The starting design is a 63-residue helical minibinder directed against TsaB from Bacteroidota, the dimerization subunit of the tRNA threonylcarbamoyltransferase complex. All structures and binding effects described here are computed predictions rather than measurements.

Target sequence: MILALETSTKNCSVALFKDQELLQLIEAQSDQYIHSEKLHLFIAEALKKAEIKADQLEAIAVGSGPGSYTGLRIGVASAKALAYSLSIPLISAKGTELLVAAALESQEFPDDAILHPMIDARRMEVYTAAYNLATNQWTEVEAKILEEGAYSDAGQHYFFGDGAPKAQEMLESERHHFLNIPFPSASNFRQLASQKLEAKAFEDVAYFEPFYLKEFAAQKPKSVF

Starting design: MKTKREVFKEAAKNIKIKSKKARALLEKILKAEDEDDEVFFAKLRAVVQVFDGITPEELLKKL

Folding the sequences together gives this model.
Amino acid sequence: MILALETSTKNCSVALFKDQELLQLIEAQSDQYIHSEKLHLFIAEALKKAEIKADQLEAIAVGSGPGSYTGLRIGVASAKALAYSLSIPLISAKGTELLVAAALESQEFPDDAILHPMIDARRMEVYTAAYNLATNQWTEVEAKILEEGAYSDAGQHYFFGDGAPKAQEMLESERHHFLNIPFPSASNFRQLASQKLEAKAFEDVAYFEPFYLKEFAAQKPKSVF
Amino acid sequence: MKTKREVFKEAAKNIKIKSKKARALLEKILKAEDEDDEVFFAKLRAVVQVFDGITPEELLKKL
């Protein structure tokens, strides 16, 4: 049994898997960032509905971001505490990976498809990476300022995530496709979690931290005044 | 007057957790004076609610 948490966006989600079978999914969207109380009510509900105890879990999976600083701190702290207290491994995936998993489950794509998960950042920025379907290769996750004329290279480009809508008017093209997949979900761990468990691709529970794309330079005034 | 964290620390001392490792983690969480409240309560809830089936707020009502 694998318990998965995703808290980096407006969608807070908890999923429970047996192998690759989704047993429970508890999720809700809010304009406010998640509180630890709500997350743990979702965890309790998932376990209760599946009629399993926490000691039957074999791994904890958690979304690592990028995304909401507050949401990531709550989700990752909870996952680390669960994994440590149960003496089970901790697995992670980025929100960009979870979004691509959702897209691949939602439809078939042409051979020349390039998938662009986009997570809303401040202003006209997104956190994004590109996944090339034919090569199974990823670019690095970056904070990108959306500019007209971007994504003009060959292939069929697919955009999704809660960062994609603000790009839609600017990036209109016959080779540009916008999917309605706004948030990563803990349910998107279905294949990723079991693959990482089998490969023993675990995080260090003591030192694992959310993926903070921008350096935590404490915001400092431009002047002393 | 006691802070919210101090009240919950006192209540949490009465929790019986069978797992030795989880109980040791709970004790470390309760001693952590320098953590911000969001992280403290996330860790506390992870141990208390999953293993004991109650929230810290519910635990307070039983006192």

The binder's third helix supplies most of the interface: A42 rests against target I74 and hydrogen-bonds through its backbone to target H40, A46 and V50 meet target L82, and F51 meets target S85 and L86. Binder K21 and L25 lie against target Y84, while binder D36 forms a salt bridge with target R73. Each variant is compared with the parent sequence, the best design at that point.

## A22V and A46I

When A22V and A46I are introduced, the predicted complex is about as tight as before. In the binder's third helix, I46 reaches beyond target L82 to H40 and S78, while V22, like alanine, only grazes target S85. Binder A42 loses its hydrogen bond, possibly offsetting the added packing. The parent sequence is retained.

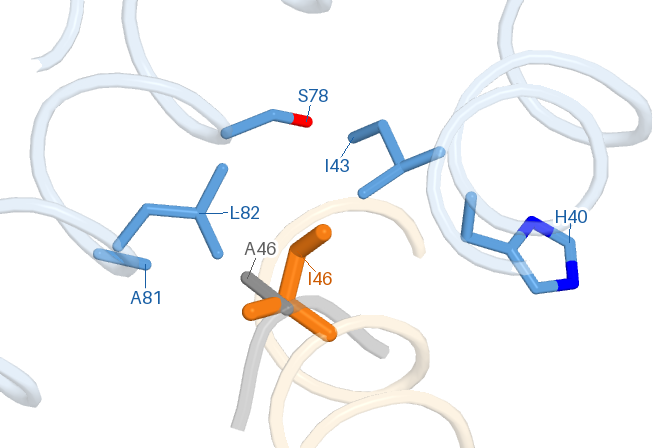
A46I beside target H40, S78 and L82, with the old side chain gray, the new one orange and target residues blue. In every panel, a dashed line is a polar contact in that particular model; the text goes by what most predictions agree on, which may be fewer bonds.

## A42R and F51H

Carrying A42R and F51H, the binder is predicted to fall far short of the parent sequence. No reliable pose emerges. Arginine may be too large for the space beside target I74, and histidine too polar for target L86.

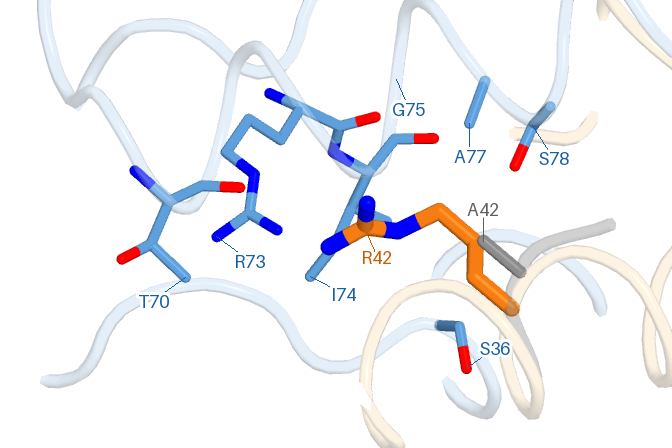
A42R near target R73, I74 and A77, laid onto the earlier design's pose.

## K21L and A42V

All told, the K21L/A42V variant is predicted to bind more weakly. Its placement is uncertain, but leucine cannot make the side-chain hydrogen bonds available to binder loop residue K21, which bonded to target S87. Branched valine may also crowd target I74.

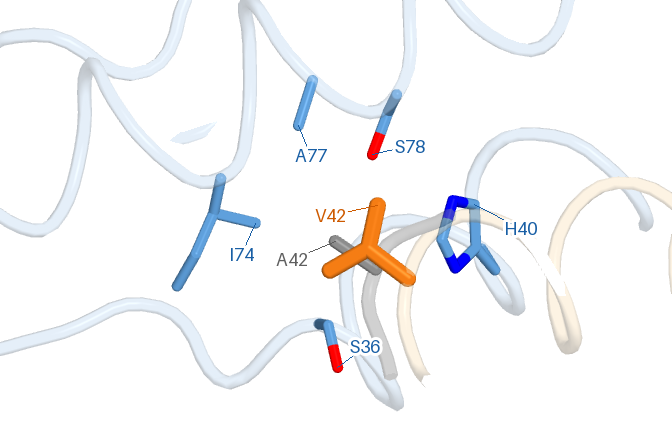
A42V near target H40, I74 and A77.

## E38D and A46D

With E38D and A46D, the variant is the weaker predicted binder and lacks a dependable pose. Binder E38 only brushed target I74, so the likelier cost is placing charged D46 against hydrophobic target L82.

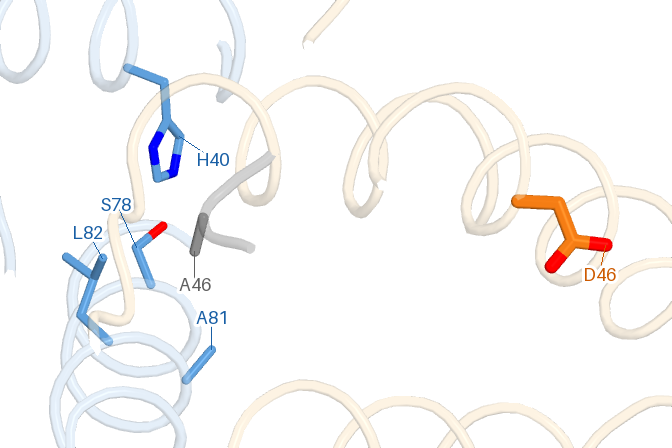
A46D near target H40, S78 and L82, laid onto the earlier design's pose.

## S19T, K21Y, D36A and A46H

As for S19T, K21Y, D36A and A46H, the binder ends up with far worse predicted binding and an unresolved pose. D36A removes the charge that paired with target R73, H46 brings a polar ring toward target L82, and the other two alter the loop beside target S85. Their effects cannot be separated.

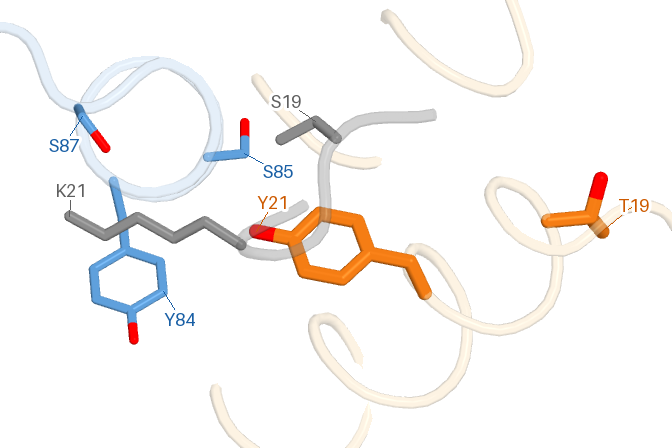
K21Y and S19T near target Y84, S85 and S87, laid onto the earlier design's pose.

## L25F and K28R

Modelled binding after L25F and K28R moves upward. In the binder's second helix, F25 keeps leucine's contacts with target A81 and Y84 and adds F225, plausibly benefiting from aromatic neighbors. R28 hydrogen-bonds to the backbone of target F225, whereas lysine had no steady partner. This variant becomes the parent sequence.

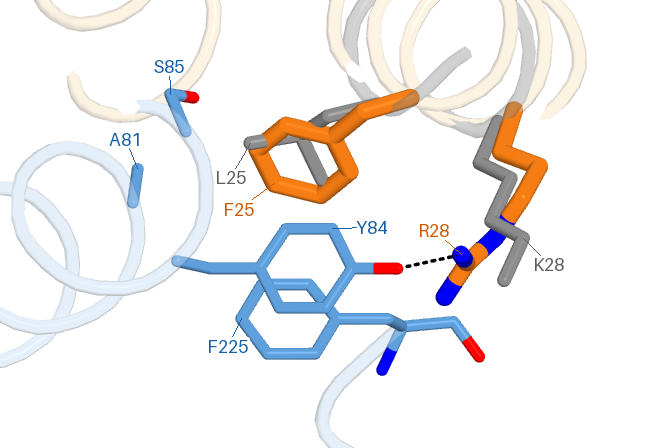
L25F and K28R with target A81, Y84 and F225.

## K21R and A46M

When K21R and A46M are introduced, the predicted complex is weaker. R21 still lies along target Y84 but loses the hydrogen bond to target S87. M46 gains target H40, I43 and S78 while leaving A81, and binder A42 loses its hydrogen bond. Reaching more residues does not guarantee a better fit.

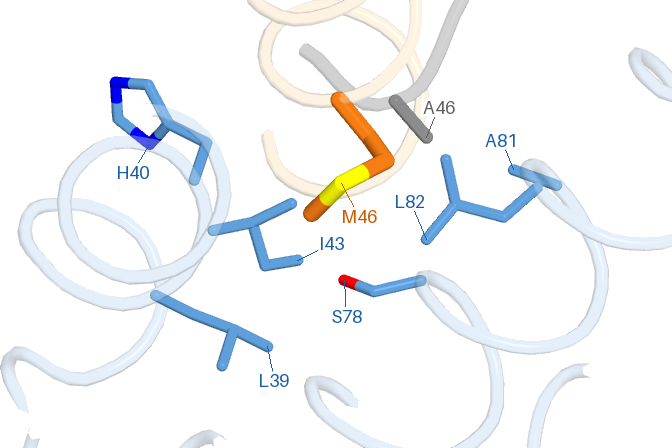
A46M among target H40, I43, S78 and L82.

## F25G, A42V, R45H and A46F

This variant, carrying F25G, A42V, R45H and A46F, greatly underperforms the parent sequence in predicted binding. It cannot be placed reliably. Glycine removes the ring that met target Y84 and F225, while V42 and F46 add bulk where the binder's third helix approaches the target closely.

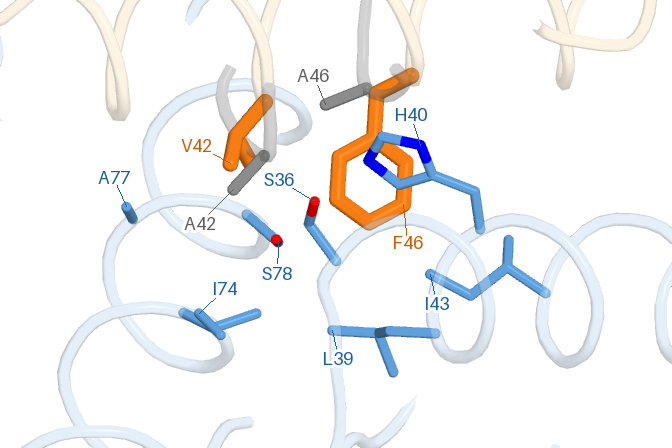
A46F and A42V near target H40, I74 and S78.

## F25P, F41E, A42V and Q49E

All told, the F25P/F41E/A42V/Q49E variant is expected to bind far more weakly. Its pose is uncertain. Proline removes the aromatic contacts and probably distorts the binder's second helix, while the third acquires two negative charges and a larger residue facing target I74.

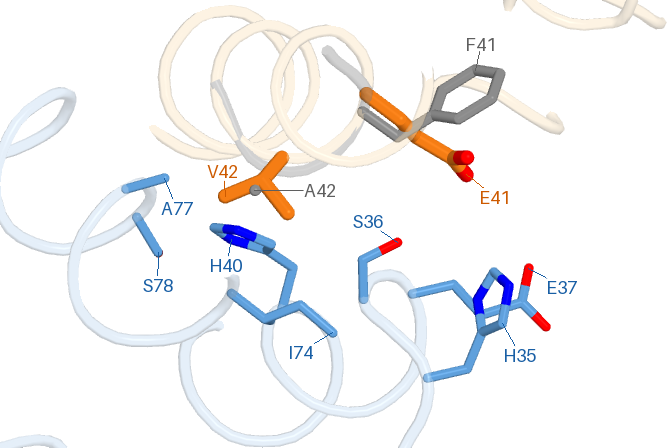
A42V and F41E near target S36, H40 and I74.

## E38V and A46R

Set against the parent sequence, E38V with A46R gives much weaker predicted binding and no trustworthy pose. Valine cannot keep the salt bridge that binder E38 now makes with target R73. R46 would push a long, charged side chain toward nonpolar target A81 and L82.

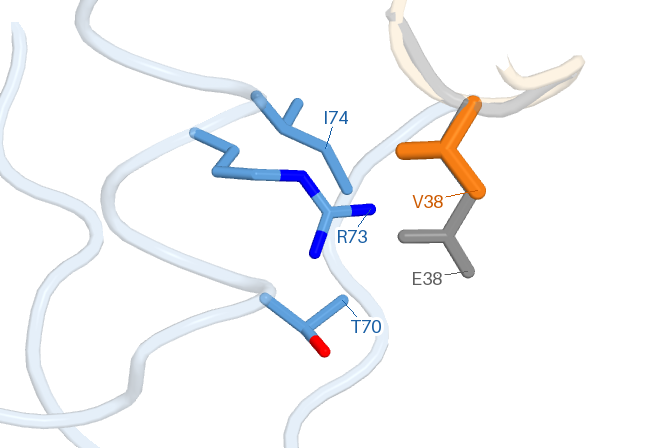
E38V near target T70, R73 and I74, laid onto the earlier design's pose.

## E38F and R45H

With E38F and R45H, the binder ends up binding worse in the model. F38 contacts target T70 and I74 but gives up the salt bridge to R73, which binder V39 also stops touching. H45 retains target E37 and H40 and adds S36, so the lost charge pair is a plausible cause.

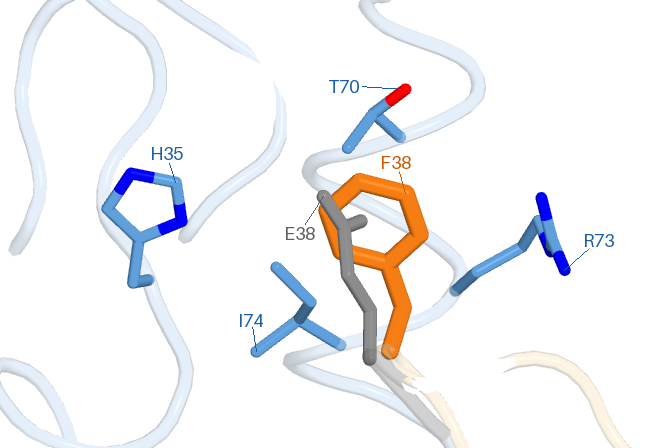
E38F with target T70, R73 and I74.

## K43H, A46I, Q49E and E57D

Predicted binding after K43H, A46I, Q49E and E57D moves downward. Binder I46 adds target H40 and S78, but H43 trades a hydrogen bond to the backbone of target V224 for one to A77. E49 shifts from target I43 and A44 to H40, and D57 avoids the like charge of target E37. Contacts lost by binder K21, E38 and V39 may outweigh the gains.

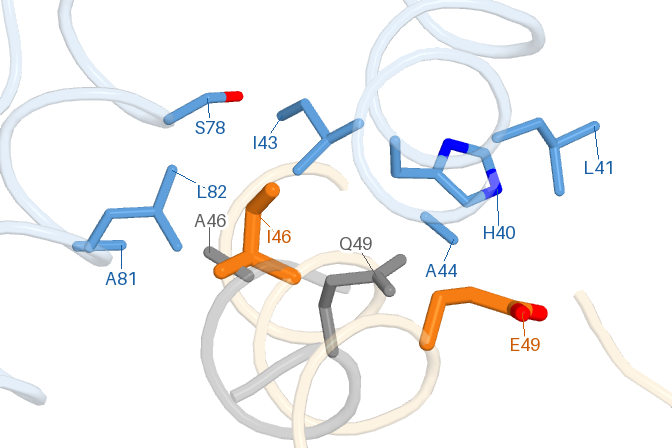
A46I and Q49E near target H40, I43, S78 and L82.

## A46L and E57Q

When A46L and E57Q are introduced, the modelled complex is weaker, although Q57 removes the like-charge pairing with target E37. L46 gains target H40 and S78 but leaves A81. Binder K21 loses its hold on target Y84 and A42 loses its hydrogen bond, suggesting a slightly shifted binder.

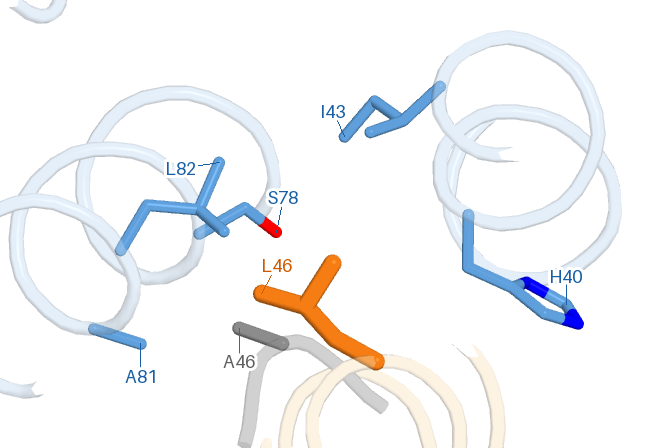
A46L among target H40, S78, A81 and L82.

## K43Q and F51L

Carrying K43Q and F51L, the binder far outperforms the parent sequence in predicted binding. Where F51 had come to merely graze target S85, L51 nestles against target L82 and L86, and neighboring V50 gains target H40, I43 and L82. Q43 loses lysine's hydrogen bond to target V224 and makes only light contact. A better aliphatic fit is the likelier explanation, though neither mutation is tested alone. Both are carried forward.

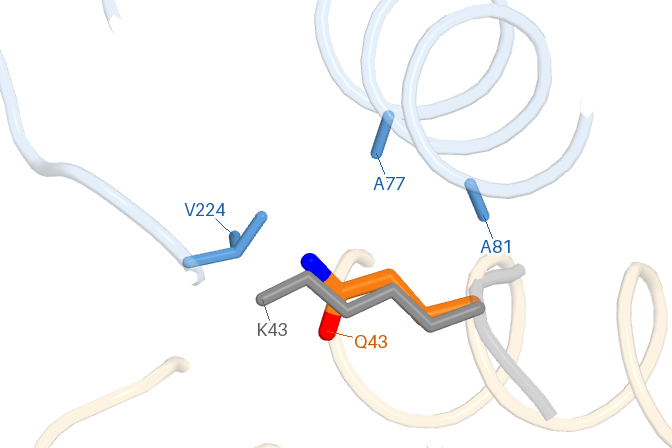
K43Q near target A77, A81 and V224.

## E35Y and A46I

All told, the E35Y/A46I variant is predicted to bind more strongly. Binder loop residue Y35 lies against target S223, whereas glutamate only skimmed target R73 and K222. I46 adds target S78 and A81 to L82, and binder Q43 now hydrogen-bonds to the backbone of target A77, although A42 loses its bond. Given its earlier results, isoleucine's value may depend on the accompanying mutations. This variant becomes the parent sequence.

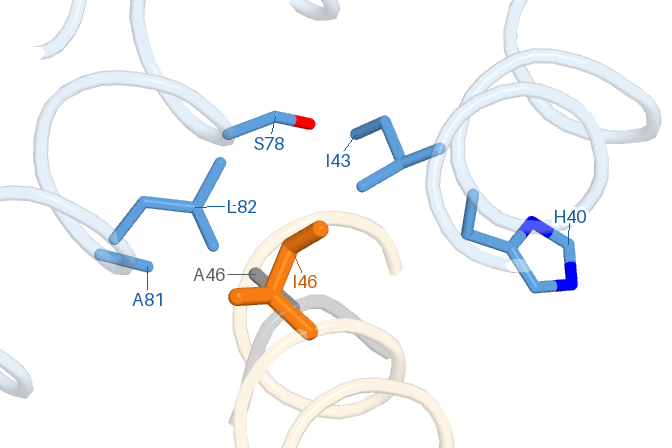
A46I with target S78, A81 and L82.

## K21N and A24E

With K21N and A24E, variant and parent sequence are predicted to bind about equally. N21 gives up contact with target Y84 but hydrogen-bonds to target S87, while E24 bonds to the tyrosine that alanine scarcely reached. These exchanges may cancel, and the parent sequence stays.

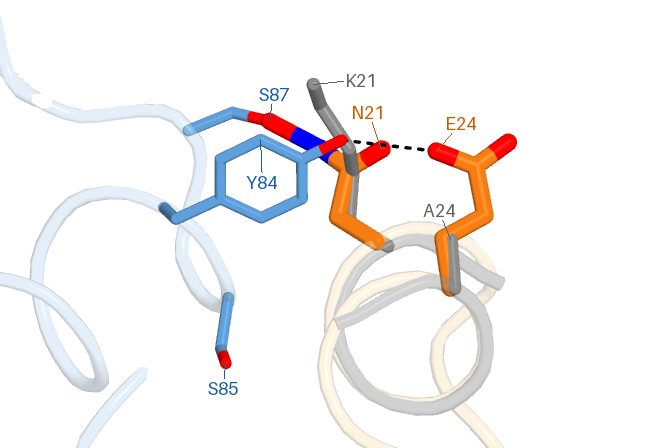
K21N and A24E with target Y84, S85 and S87.

## I17P, S19A, K20P and Q49E

As for I17P, S19A, K20P and Q49E, the binder ends up with better predicted binding. In its loop, A19 settles against target S85 and L86, previously detached position 20 meets target L86, and K21 forms a backbone-to-backbone hydrogen bond with target S85. P17 makes no steady contact, and E49 remains peripheral. The prolines may stiffen the loop in a favorable shape. All four mutations are kept.

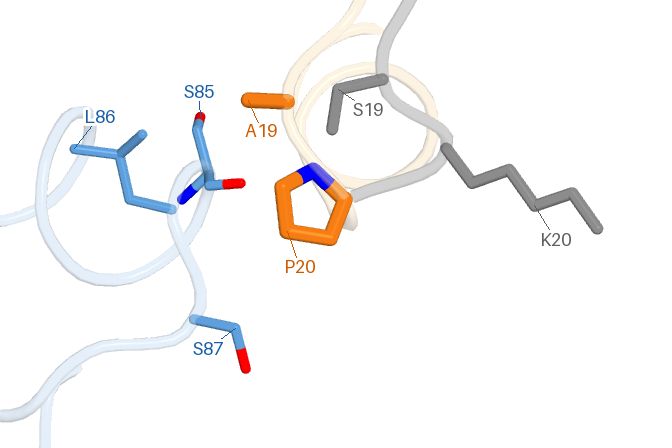
S19A and K20P beside target S85, L86 and S87.

## What the target asks of a binder

This last variant is the best overall, with a confidently modelled interface and far better predicted binding than the starting design.

Final design: MKTKREVFKEAAKNIKPKAPKARAFLERILKAEDYDDEVFFAQLRIVVEVLDGITPEELLKKL

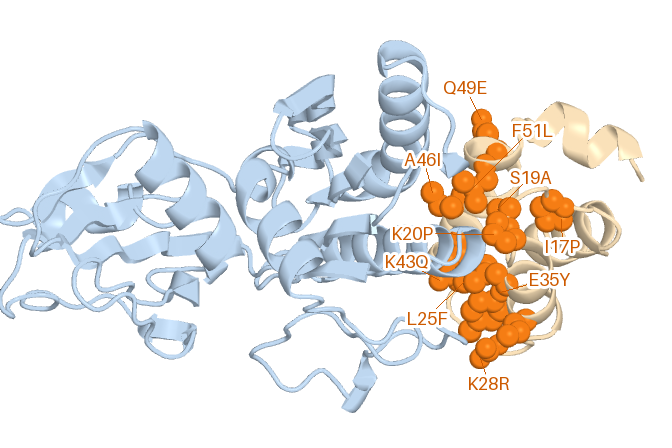
The whole final complex, with the target pale blue, the binder pale orange and side chains that differ from the start as orange spheres.

The predictions favor aliphatic side chains against target A81, L82 and L86, supplied by binder I46 and L51, and a small, nonpolar A19 and P20 beside target L86. They favor an aromatic ring at binder position 25, against target Y84 and F225, with R28 nearby and Y35 along target K222 and S223. Acidic binder residues D36 and E38 complement target R73, and Q43 offers a hydrogen bond to the backbone of target A77.

Every variant that enlarges binder A42, removes the charge at position 36 or 38, or puts glycine or proline at 25 fares worse in the predictions. So do those with charged, aromatic, leucine or methionine side chains at 46. Because mutations always come in groups, these preferences remain inferences rather than isolated effects.